# Shaping a minibinder for an RES family NAD+ phosphorylase

Our target is an RES family NAD+ phosphorylase from Gammaproteobacteria, or possibly one domain of it.

Here is its sequence: MRQTPRSQAPSWRLSHRRAFRVAKANYADSVEVLLSGDGAREWGGRFNSPGSRAVYCSTTLSLAALEILVHAPRLNVLPEYRFLEVNVPDWAIEHLDRADLGEDTVALGDRRLGAKGILGFSAPSFVNRFERNLVLNPEHPDFRKLVTHGKIQPFPFDRRLLTR

And here is our starting minibinder, 63 residues long: HFGNMTPEQKEKHKPAIMEKIKEKVRKNPTPETVEELMDIFGDLMGEDDEDYDTLLEELKKLL

Modelled complex:
């Protein structure tokens, strides 16, 4: 029996999704820190209980900005932020629509982020329901293999947003 | 960035989050700890949350 070379994998296994991990500069010293899920583990989040790790990403930098701004009514005092582009295989990401979320998104996330074989999921943003966030499981056995990333970069806010 | 809880999640979890913040200040009662934890509260709840100033005043009493 002849082996099929790995370079001949089906095209659906090769497609990737881009997302952005954004954090305050004092929590963005390294890729390891940015992708650790430590803040979510400490405090919980929309899709995780305290004690569970999760890495919250937005599929666009503009959405990430909006997600920050909804909690920052005093725009002239925003701290510095940094971002990291990540890329993940599409086949490893479960697509969730609004109807899939139900009422208990923490329980939903806890079930999925602790499950073997699921790197993460995408879900509609509550800030802009036409765009999506991505939630990753940093404890997935293959996280380091499957999640590739760029360099940490400054995340600028336009000064006109800060002086209103 | 914690995925922006819904208003319902915020109200459900706020009492436990506030108590956790107070306990952390009791264990390390410094102005720097209060500043860091109020920053976290603002990230979780919003800096315009109705309990923001009340929590800050309670934490300052622990210093």
């Amino acid at each position: 029996m002849r082996q099929t070379p790995r370079s001949q994998a089906p095209s659906w296994r090769l497609s990737h999704r881009r997302a952005f991990r954004v954090a305050k500069a004092n929590y963005a010293d390294s890729v390891e820190v940015l992708l650790s899920g430590d803040g979510a583990r400490e405090w919980g989040g929309r899709f995780n209980s305290p004690g569970s790790r999760a890495v919250y990403c937005s599929t666009t930098l503009s959405l990430a900005a909006l997600e920050i701004l909804v909690h920052a009514p005093r725009l002239n005092v925003l701290p510095e932020y940094r971002f990291l582009e990540v890329n993940v295989p599409d086949w490893a990401i479960e697509h969730l629509d609004r109807a899939d979320l139900g009422e208990d998104t923490v329980a939903l996330g806890d079930r999925r982020l602790g499950a073997k074989g699921i790197l993460g999921f995408s879900a509609p943003s509550f800030v802009n329901r036409f765009e999506r966030n991505l939630v990753l499981n940093p404890e997935h056995p293959d996280f380091r293999k499957l999640v590739t990333h760029g360099k940490i970069q400054p995340f600028p806010f336009d000064r006109r947003l800060l002086t209103r | 960035h914690f995925g922006n809880m819904t208003p319902e999640q915020k109200e459900k979890h706020k009492p436990a989050i506030m108590e956790k913040i107070k306990e952390k200040v009791r264990k390390n009662p410094t102005p720097e700890t209060v500043e860091e934890l109020m920053d976290i509260f603002g990230d979780l709840m919003g800096e315009d949350d109705e309990d923001y100033d009340t929590l800050l005043e309670e934490l300052k009493k622990l210093l």

The site on the target includes Glu42 and Trp43 on a helix, the loop that follows them, and a stretch from Glu67 to Pro73. Strands contribute Lys24, Tyr56 and Cys57. Every structure I describe, and everything I call an effect on binding, is a computational prediction rather than a measurement.

Each mutant is built on the best design so far and compared with it. Substitutions are always in the binder.

## Leu37Ile, Ile40Val and Leu44Ala

We begin on the binder's second helix, where Leu37, Ile40 and Leu44 all rest against the target's Trp43. On a quick pass, changing them to isoleucine, valine and alanine seems to hurt predicted binding badly. No reliable pose emerges. Reshaping three neighbors probably loosens their fit around the tryptophan, and we keep the starting design.

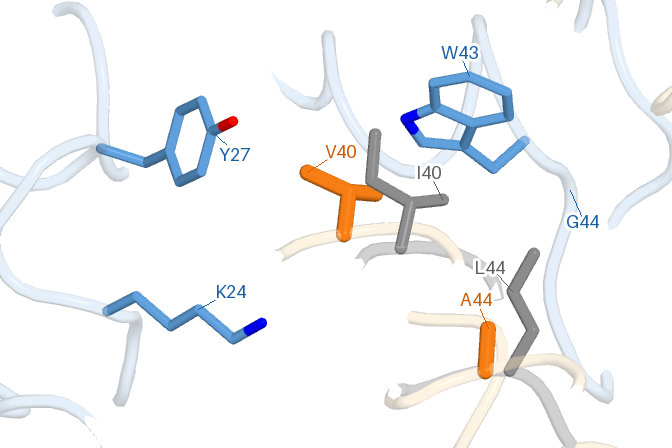
Ile40Val and Leu44Ala near target Trp43 and Tyr27, with old side chains gray, new ones orange and target residues blue. In every panel, a dashed line is a polar contact in that particular model; the text goes by what most predictions agree on, which may be fewer bonds.

## His1Lys, Lys24Arg and Asp43Pro

Binder His1 only grazes the target. The binder's Lys24 pairs with target Glu42 and leans on Trp43, while binder Asp43 pairs with the target's own Lys24. The computed verdict on these substitutions is a large loss, with no dependable placement. Proline may distort the helix as well as remove a salt bridge, but I can't single it out.

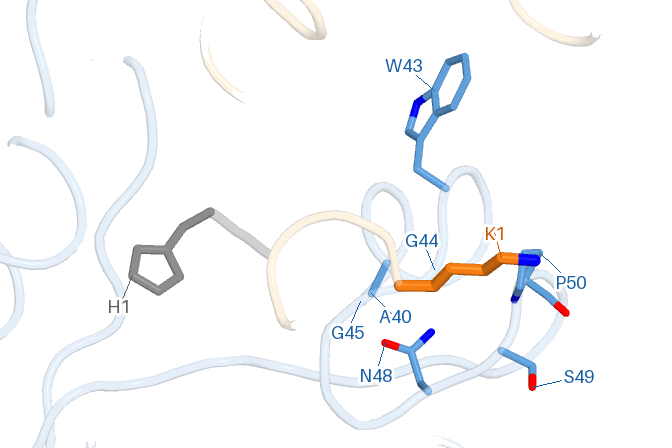
His1Lys, laid onto the earlier design's pose, near target Trp43, Gly44 and Asn48.

## Asp39Glu and Ile40Ser

Binder Asp39 forms a salt bridge with target Lys24, and its neighbor Ile40 touches target Trp43. Taken on its own, this pair of substitutions appears to strongly disfavor binding in the model. The pose becomes uncertain. I suspect a small, polar serine covers the tryptophan poorly, though the longer acid could contribute.

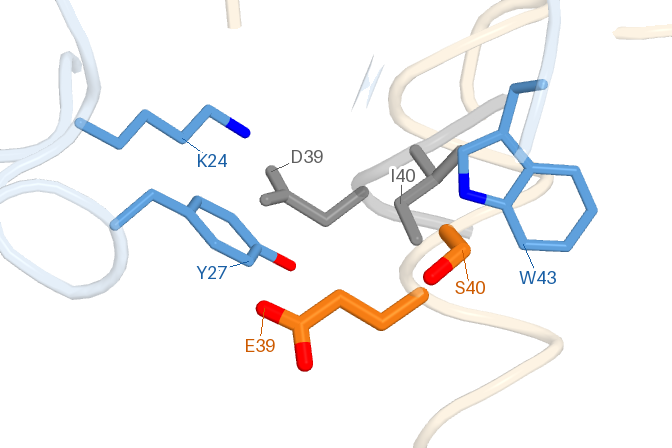
Ile40Ser and Asp39Glu beside target Lys24, Tyr27 and Trp43.

## Asp48Gln

Asp48 sits in a binder loop, against target Pro73. Glutamine here likely leaves predicted complex formation about unchanged. It gives up the proline and just brushes target Arg74, suggesting that the original contact matters little. We stay with aspartate.

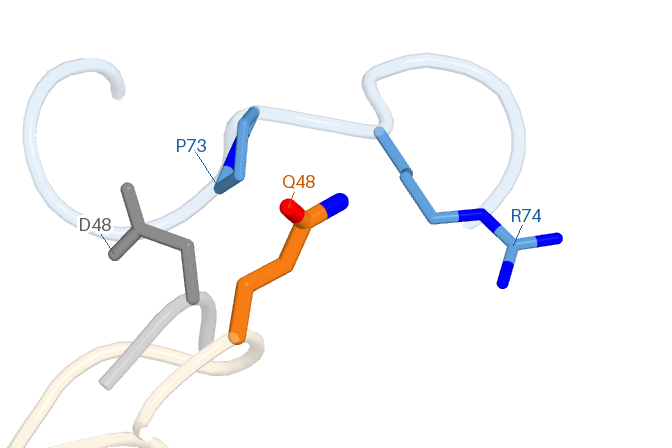
Asp48Gln beside target Pro73 and Arg74.

## His1Gly, Phe2Leu and Ala16Asp

In the binder's opening loop, His1 makes only glancing contacts and Phe2 lies against target Gly39 and Trp43. Binder Ala16, in the first helix, has no regular partner. At first look, this mutant seems binding-neutral in the prediction, so we leave it behind.

Leu2 settles elsewhere, against target Tyr56, Cys57, Ser58, Ala64 and Glu67, while Gly1 and Asp16 make no lasting contact. Binder Gln9 stops packing against target Arg46, and binder Lys10 loses its hydrogen bond to target His71. Gains and losses may simply cancel.

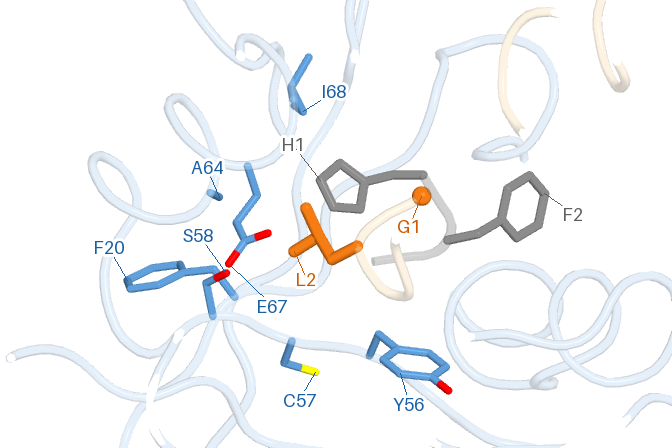
Phe2Leu and His1Gly near target Tyr56, Cys57 and Glu67, with the old binder laid onto the new pose.

## Gly3Asp, Glu36Asp and Leu37Arg

Binder Gly3 skims target Arg46 and Tyr56. On the second helix, Glu36 skims target Tyr27 and Leu37 meets target Trp43. The predicted verdict is a heavy loss, and the complex has no trustworthy arrangement. Putting a charge into the greasy patch around the tryptophan is a plausible cause, as is losing glycine's flexibility.

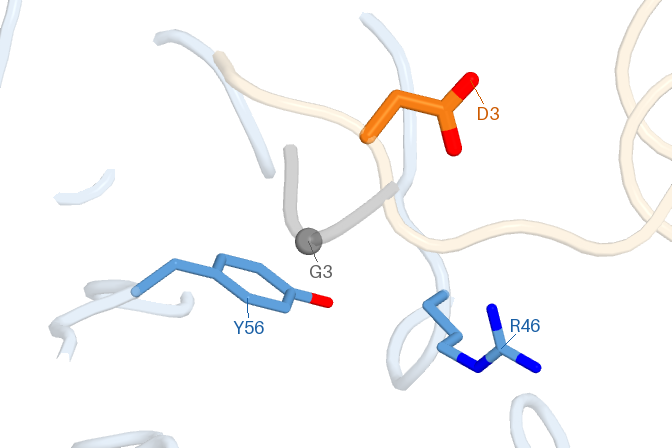
Gly3Asp beside target Arg46 and Tyr56.

## Phe2Ser, Ile21Val and Leu44Ala

Phe2, Ile21 and Leu44 converge on target Trp43 from the binder's opening loop, first helix and second helix. Taken as a set, these substitutions appear to disfavor modelled binding. I have no reliable pose to inspect, but each removes hydrophobic surface, so the tryptophan is probably less well covered.

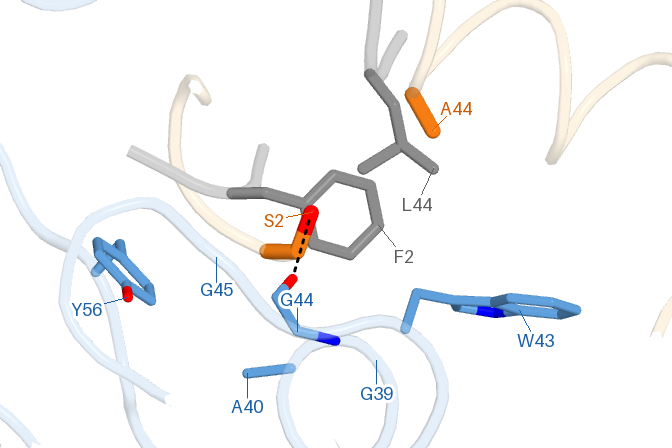
Phe2Ser and Leu44Ala near target Gly39, Trp43 and Tyr56.

## Glu36Asp and Ile40Val

Here two side chains on the second helix each lose a carbon: Glu36, lightly touching target Tyr27, and Ile40, against target Trp43. The pair likely leaves computed complex formation much as it was.

Val40 still reaches the tryptophan, while Asp36 has no stable partner. Binder His1 gains a backbone hydrogen bond to target Arg21, and binder Asp39 loses its salt bridge. So valine seems tolerable, and the first mutant's trouble probably involved its other substitutions. We still keep the starting design.

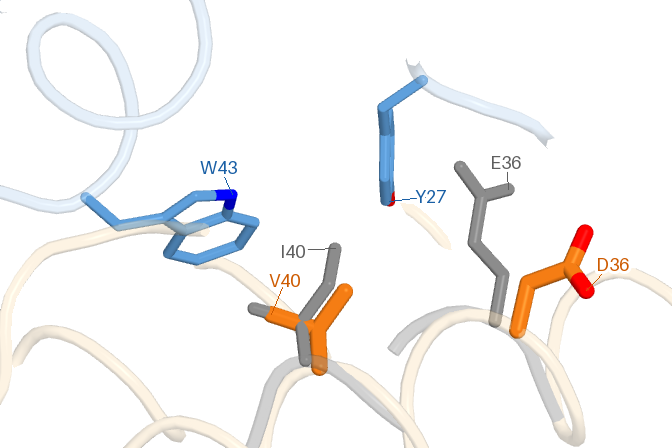
Ile40Val and Glu36Asp beside target Tyr27 and Trp43.

## Ile40Leu, Asp43Arg and Asp48Glu

These three binder positions contact target Trp43, Lys24 and Pro73, respectively. A quick pass suggests severe harm to predicted binding, with no convincing pose. Arginine places a positive charge where an acid faced the target's lysine, so repulsion is a reasonable guess, although leucine's different shape may also matter.

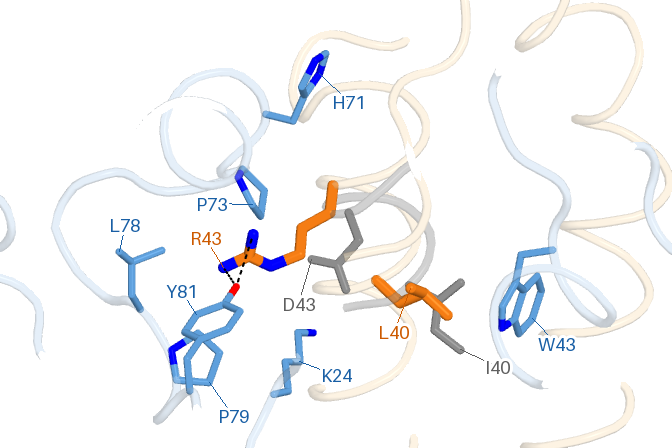
Asp43Arg and Ile40Leu near target Lys24, Trp43 and His71.

## His13Arg

His13, on the binder's first helix, has no persistent contact with the target. Taken on its own, His13Arg appears to greatly favor predicted binding, and this mutant becomes the best design so far.

Arg13 hydrogen-bonds to the backbone of target Gly45 and Asn48. Elsewhere, binder Pro7 now meets target Phe126, and the backbone of binder Asp43 bonds to target His71. Arginine is long and rich in hydrogen-bond donors, which probably lets it fasten a loop that histidine cannot reach.

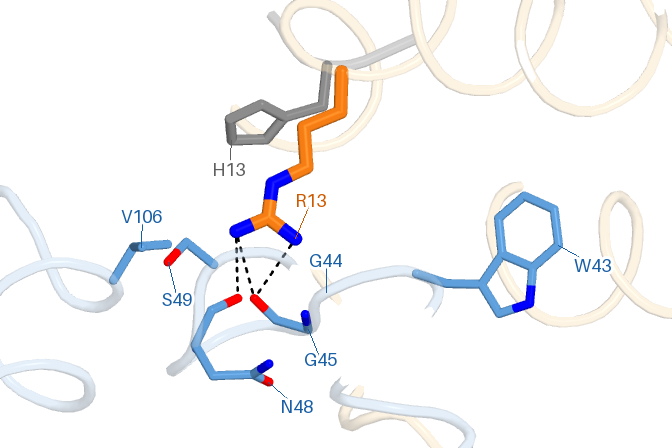
His13Arg near target Trp43, Gly45 and Asn48.

## Gln9Tyr

One helical turn away, binder Gln9 lies against target Arg46 and hydrogen-bonds to that residue's backbone and to target Thr105. For tyrosine, the computed verdict is a loss.

The ring finds target Val106, but glutamine's hydrogen bonds disappear. So do Arg13's bond to target Gly45 and the packing of binder Thr6 and Pro7 against target Phe126. New contacts form elsewhere, but apparently don't make up for the disturbed polar network.

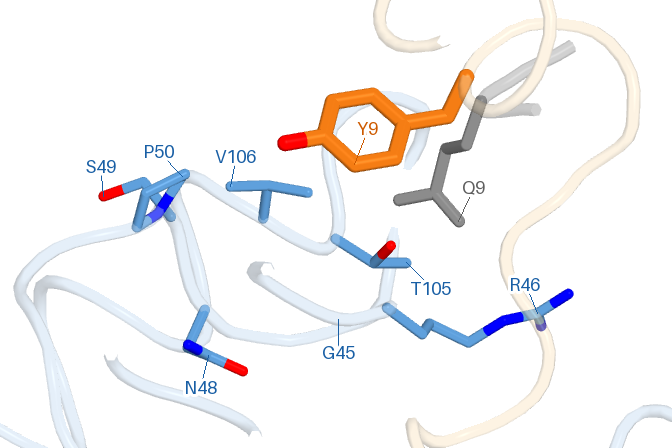
Gln9Tyr near target Arg46, Thr105 and Val106.

## Gln9Arg, Arg13Gln and Leu37Lys

Binder Gln9 and Arg13 both hold the backbone of the target loop after Trp43, and binder Leu37 touches the tryptophan itself. In the model, this mutant likely disfavors complex formation by a wide margin. Its placement is unresolved. It alters the polar and hydrophobic contacts together, so either change could be responsible.

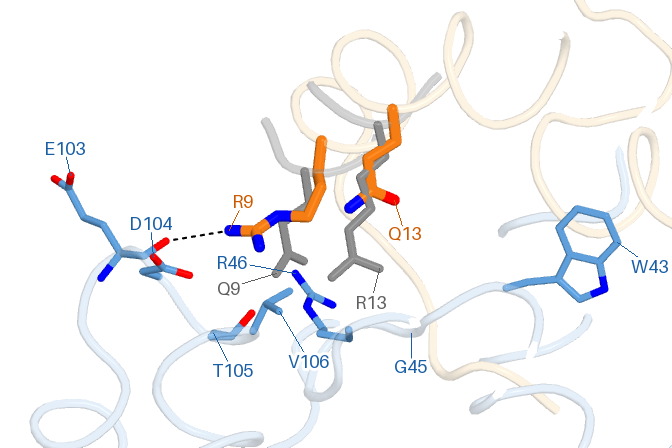
Gln9Arg and Arg13Gln near target Gly45, Arg46 and Thr105.

## Phe2Leu and Asn4Phe

Back in the opening loop, Phe2 rests on target Gly39 and Trp43. Binder Asn4 hydrogen-bonds to target Glu67 and His71 and touches Val127. On a quick pass, the two substitutions seem to help predicted binding, and we carry both forward alongside Arg13.

Leu2 moves against target Val22, Tyr56, Cys57 and Ala64. Phe4 lies against target Glu67, Ile68 and His71, and its backbone bonds to target Arg46. Some packing at target Phe126 and Arg46 is lost, but the newly buried surface may outweigh that. Leu2 also appeared in a neutral mutant, which hints that Phe4 matters, though neither is tested alone.

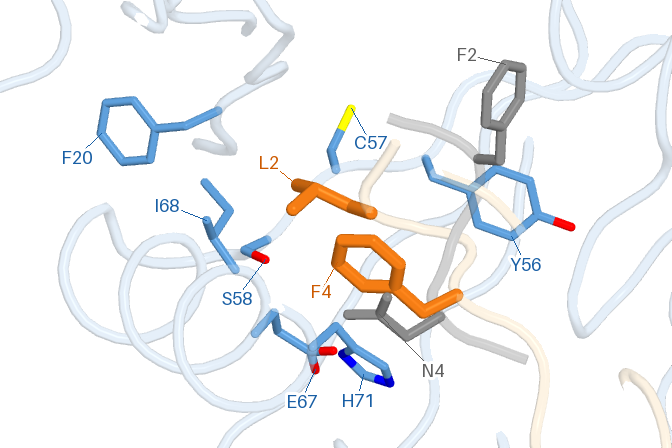
Phe2Leu and Asn4Phe near target Tyr56, Glu67 and His71, with the old binder laid onto the new pose.

## Leu2Ile, Phe4Leu and Asp39Gln

Now we change those same loop residues, packed around target Tyr56 and Glu67, together with binder Asp39, which pairs with target Lys24. The modelled verdict is a loss.

Ile2 only grazes target Tyr56. Leu4 keeps the backbone bond but loses target Ile68, and Gln39 hardly reaches the lysine. Despite added packing elsewhere, the branching of isoleucine, the missing ring or the missing charge could each be costly.

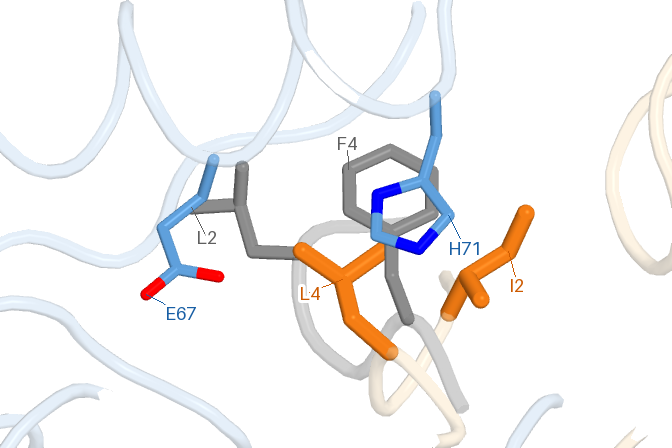
Leu2Ile and Phe4Leu near target Glu67 and His71, with the old binder laid onto the new pose.

## Met5Pro

Met5, also in the opening loop, covers target Gly45. Taken on its own, proline appears to disfavor computed binding. It leaves that glycine and merely brushes target Arg46. Binder Arg13 picks up target Gly44, while binder Asp43 loses its packing against target Lys24. Methionine's reach and flexibility probably suit this spot better than a short, rigid ring.

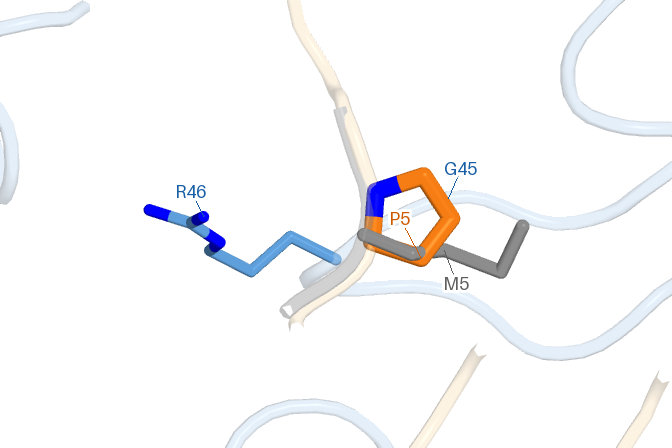
Met5Pro beside target Gly45 and Arg46.

## Thr54Ser

Thr54 is on the binder's third helix, out of regular contact with the target. Serine likely leaves predicted complex formation essentially unaffected. It finds no partner either, as we might expect so far from the site, and we keep threonine.

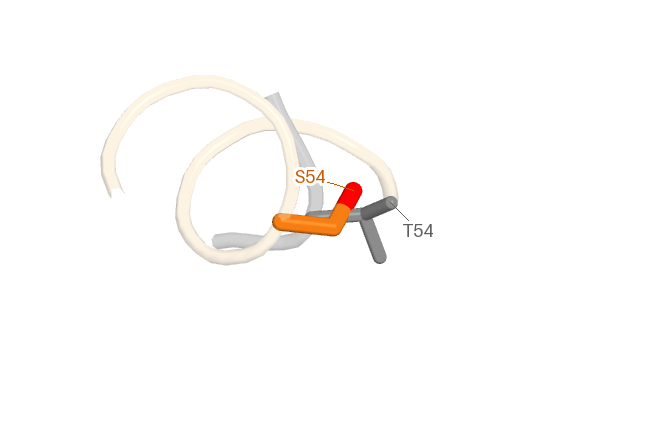
Thr54Ser, with no target residue close enough to be drawn.

## Glu23Ser, Met45Ile and Glu47Leu

Glu23 and Met45, on the binder's first and second helices, have no consistent target contacts. Glu47, in a loop, currently forms a salt bridge with target Arg74. At first look, this trio seems to help predicted binding, and we keep all three.

Ser23 stays clear of the target, and Ile45 lightly touches target His71. Leu47 rests on target Ala72 and makes a backbone-to-backbone hydrogen bond with His71. Binder Phe4 shifts onto target Tyr56, Cys57 and Asn133, giving up Ile68 and the bond to Arg46, while binder Leu2 leaves target Val22. A snug loop may be worth more than the salt bridge, but no single substitution can take the credit.

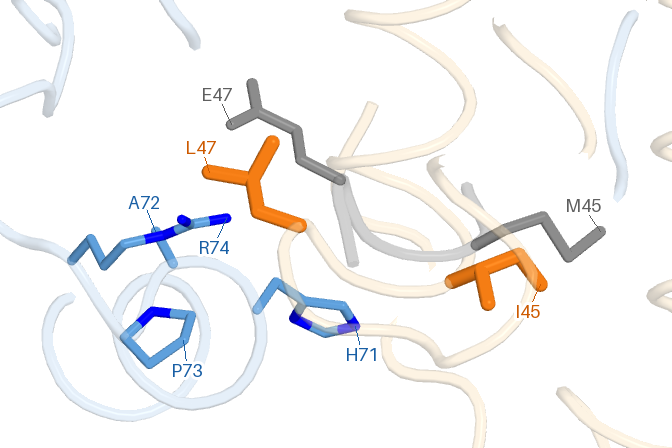
Glu47Leu and Met45Ile near target His71, Ala72 and Arg74.

## What this target wants

The best design overall carries Phe2Leu, Asn4Phe, His13Arg, Glu23Ser, Met45Ile and Glu47Leu, and is predicted to bind far better than the start.

Here is its sequence: HLGFMTPEQKEKRKPAIMEKIKSKVRKNPTPETVEELMDIFGDLIGLDDEDYDTLLEELKKLL

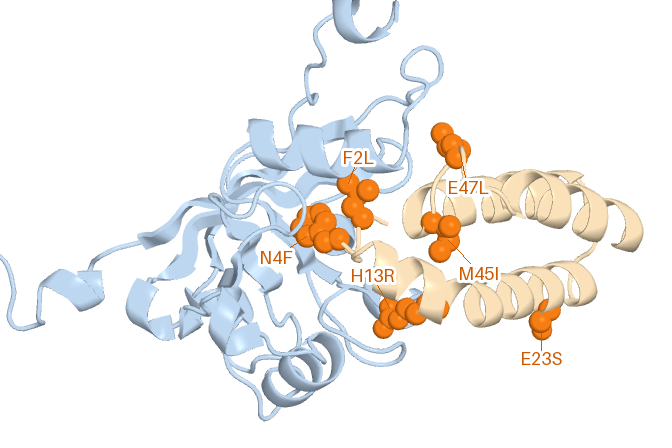
The whole final complex, with the target pale blue, the binder pale orange and side chains that differ from the start as orange spheres.

So what do the predictions favor? First, they favor a hydrophobic cradle for target Trp43, made of binder Ile17, Ile21, Leu37, Ile40 and Leu44, with binder Lys20 and Lys24 pairing with target Glu42 alongside. Second, they favor long hydrogen-bonding side chains, Gln9 and Arg13, against the backbone of the target's Gly45 to Asn48 loop. Arg13 is the only gain we can assign to one substitution.

Third, they favor nonpolar residues in the binder's loops: Leu2 against target Ile68, Phe4 by target Tyr56, Met5 over target Gly45, and Leu47 on target Ala72. An acid at binder position 43 also seems to suit target Lys24.

The predictions argue against tyrosine at binder position 9 and proline at 5. More tentatively, because these changes come in groups, they argue against charging or substantially shrinking the cradle, and against proline or arginine at position 43. Valine at 40, glutamine at 48 and serine at 54 appear tolerated. Whether any of these designs really binds remains a question for experiment.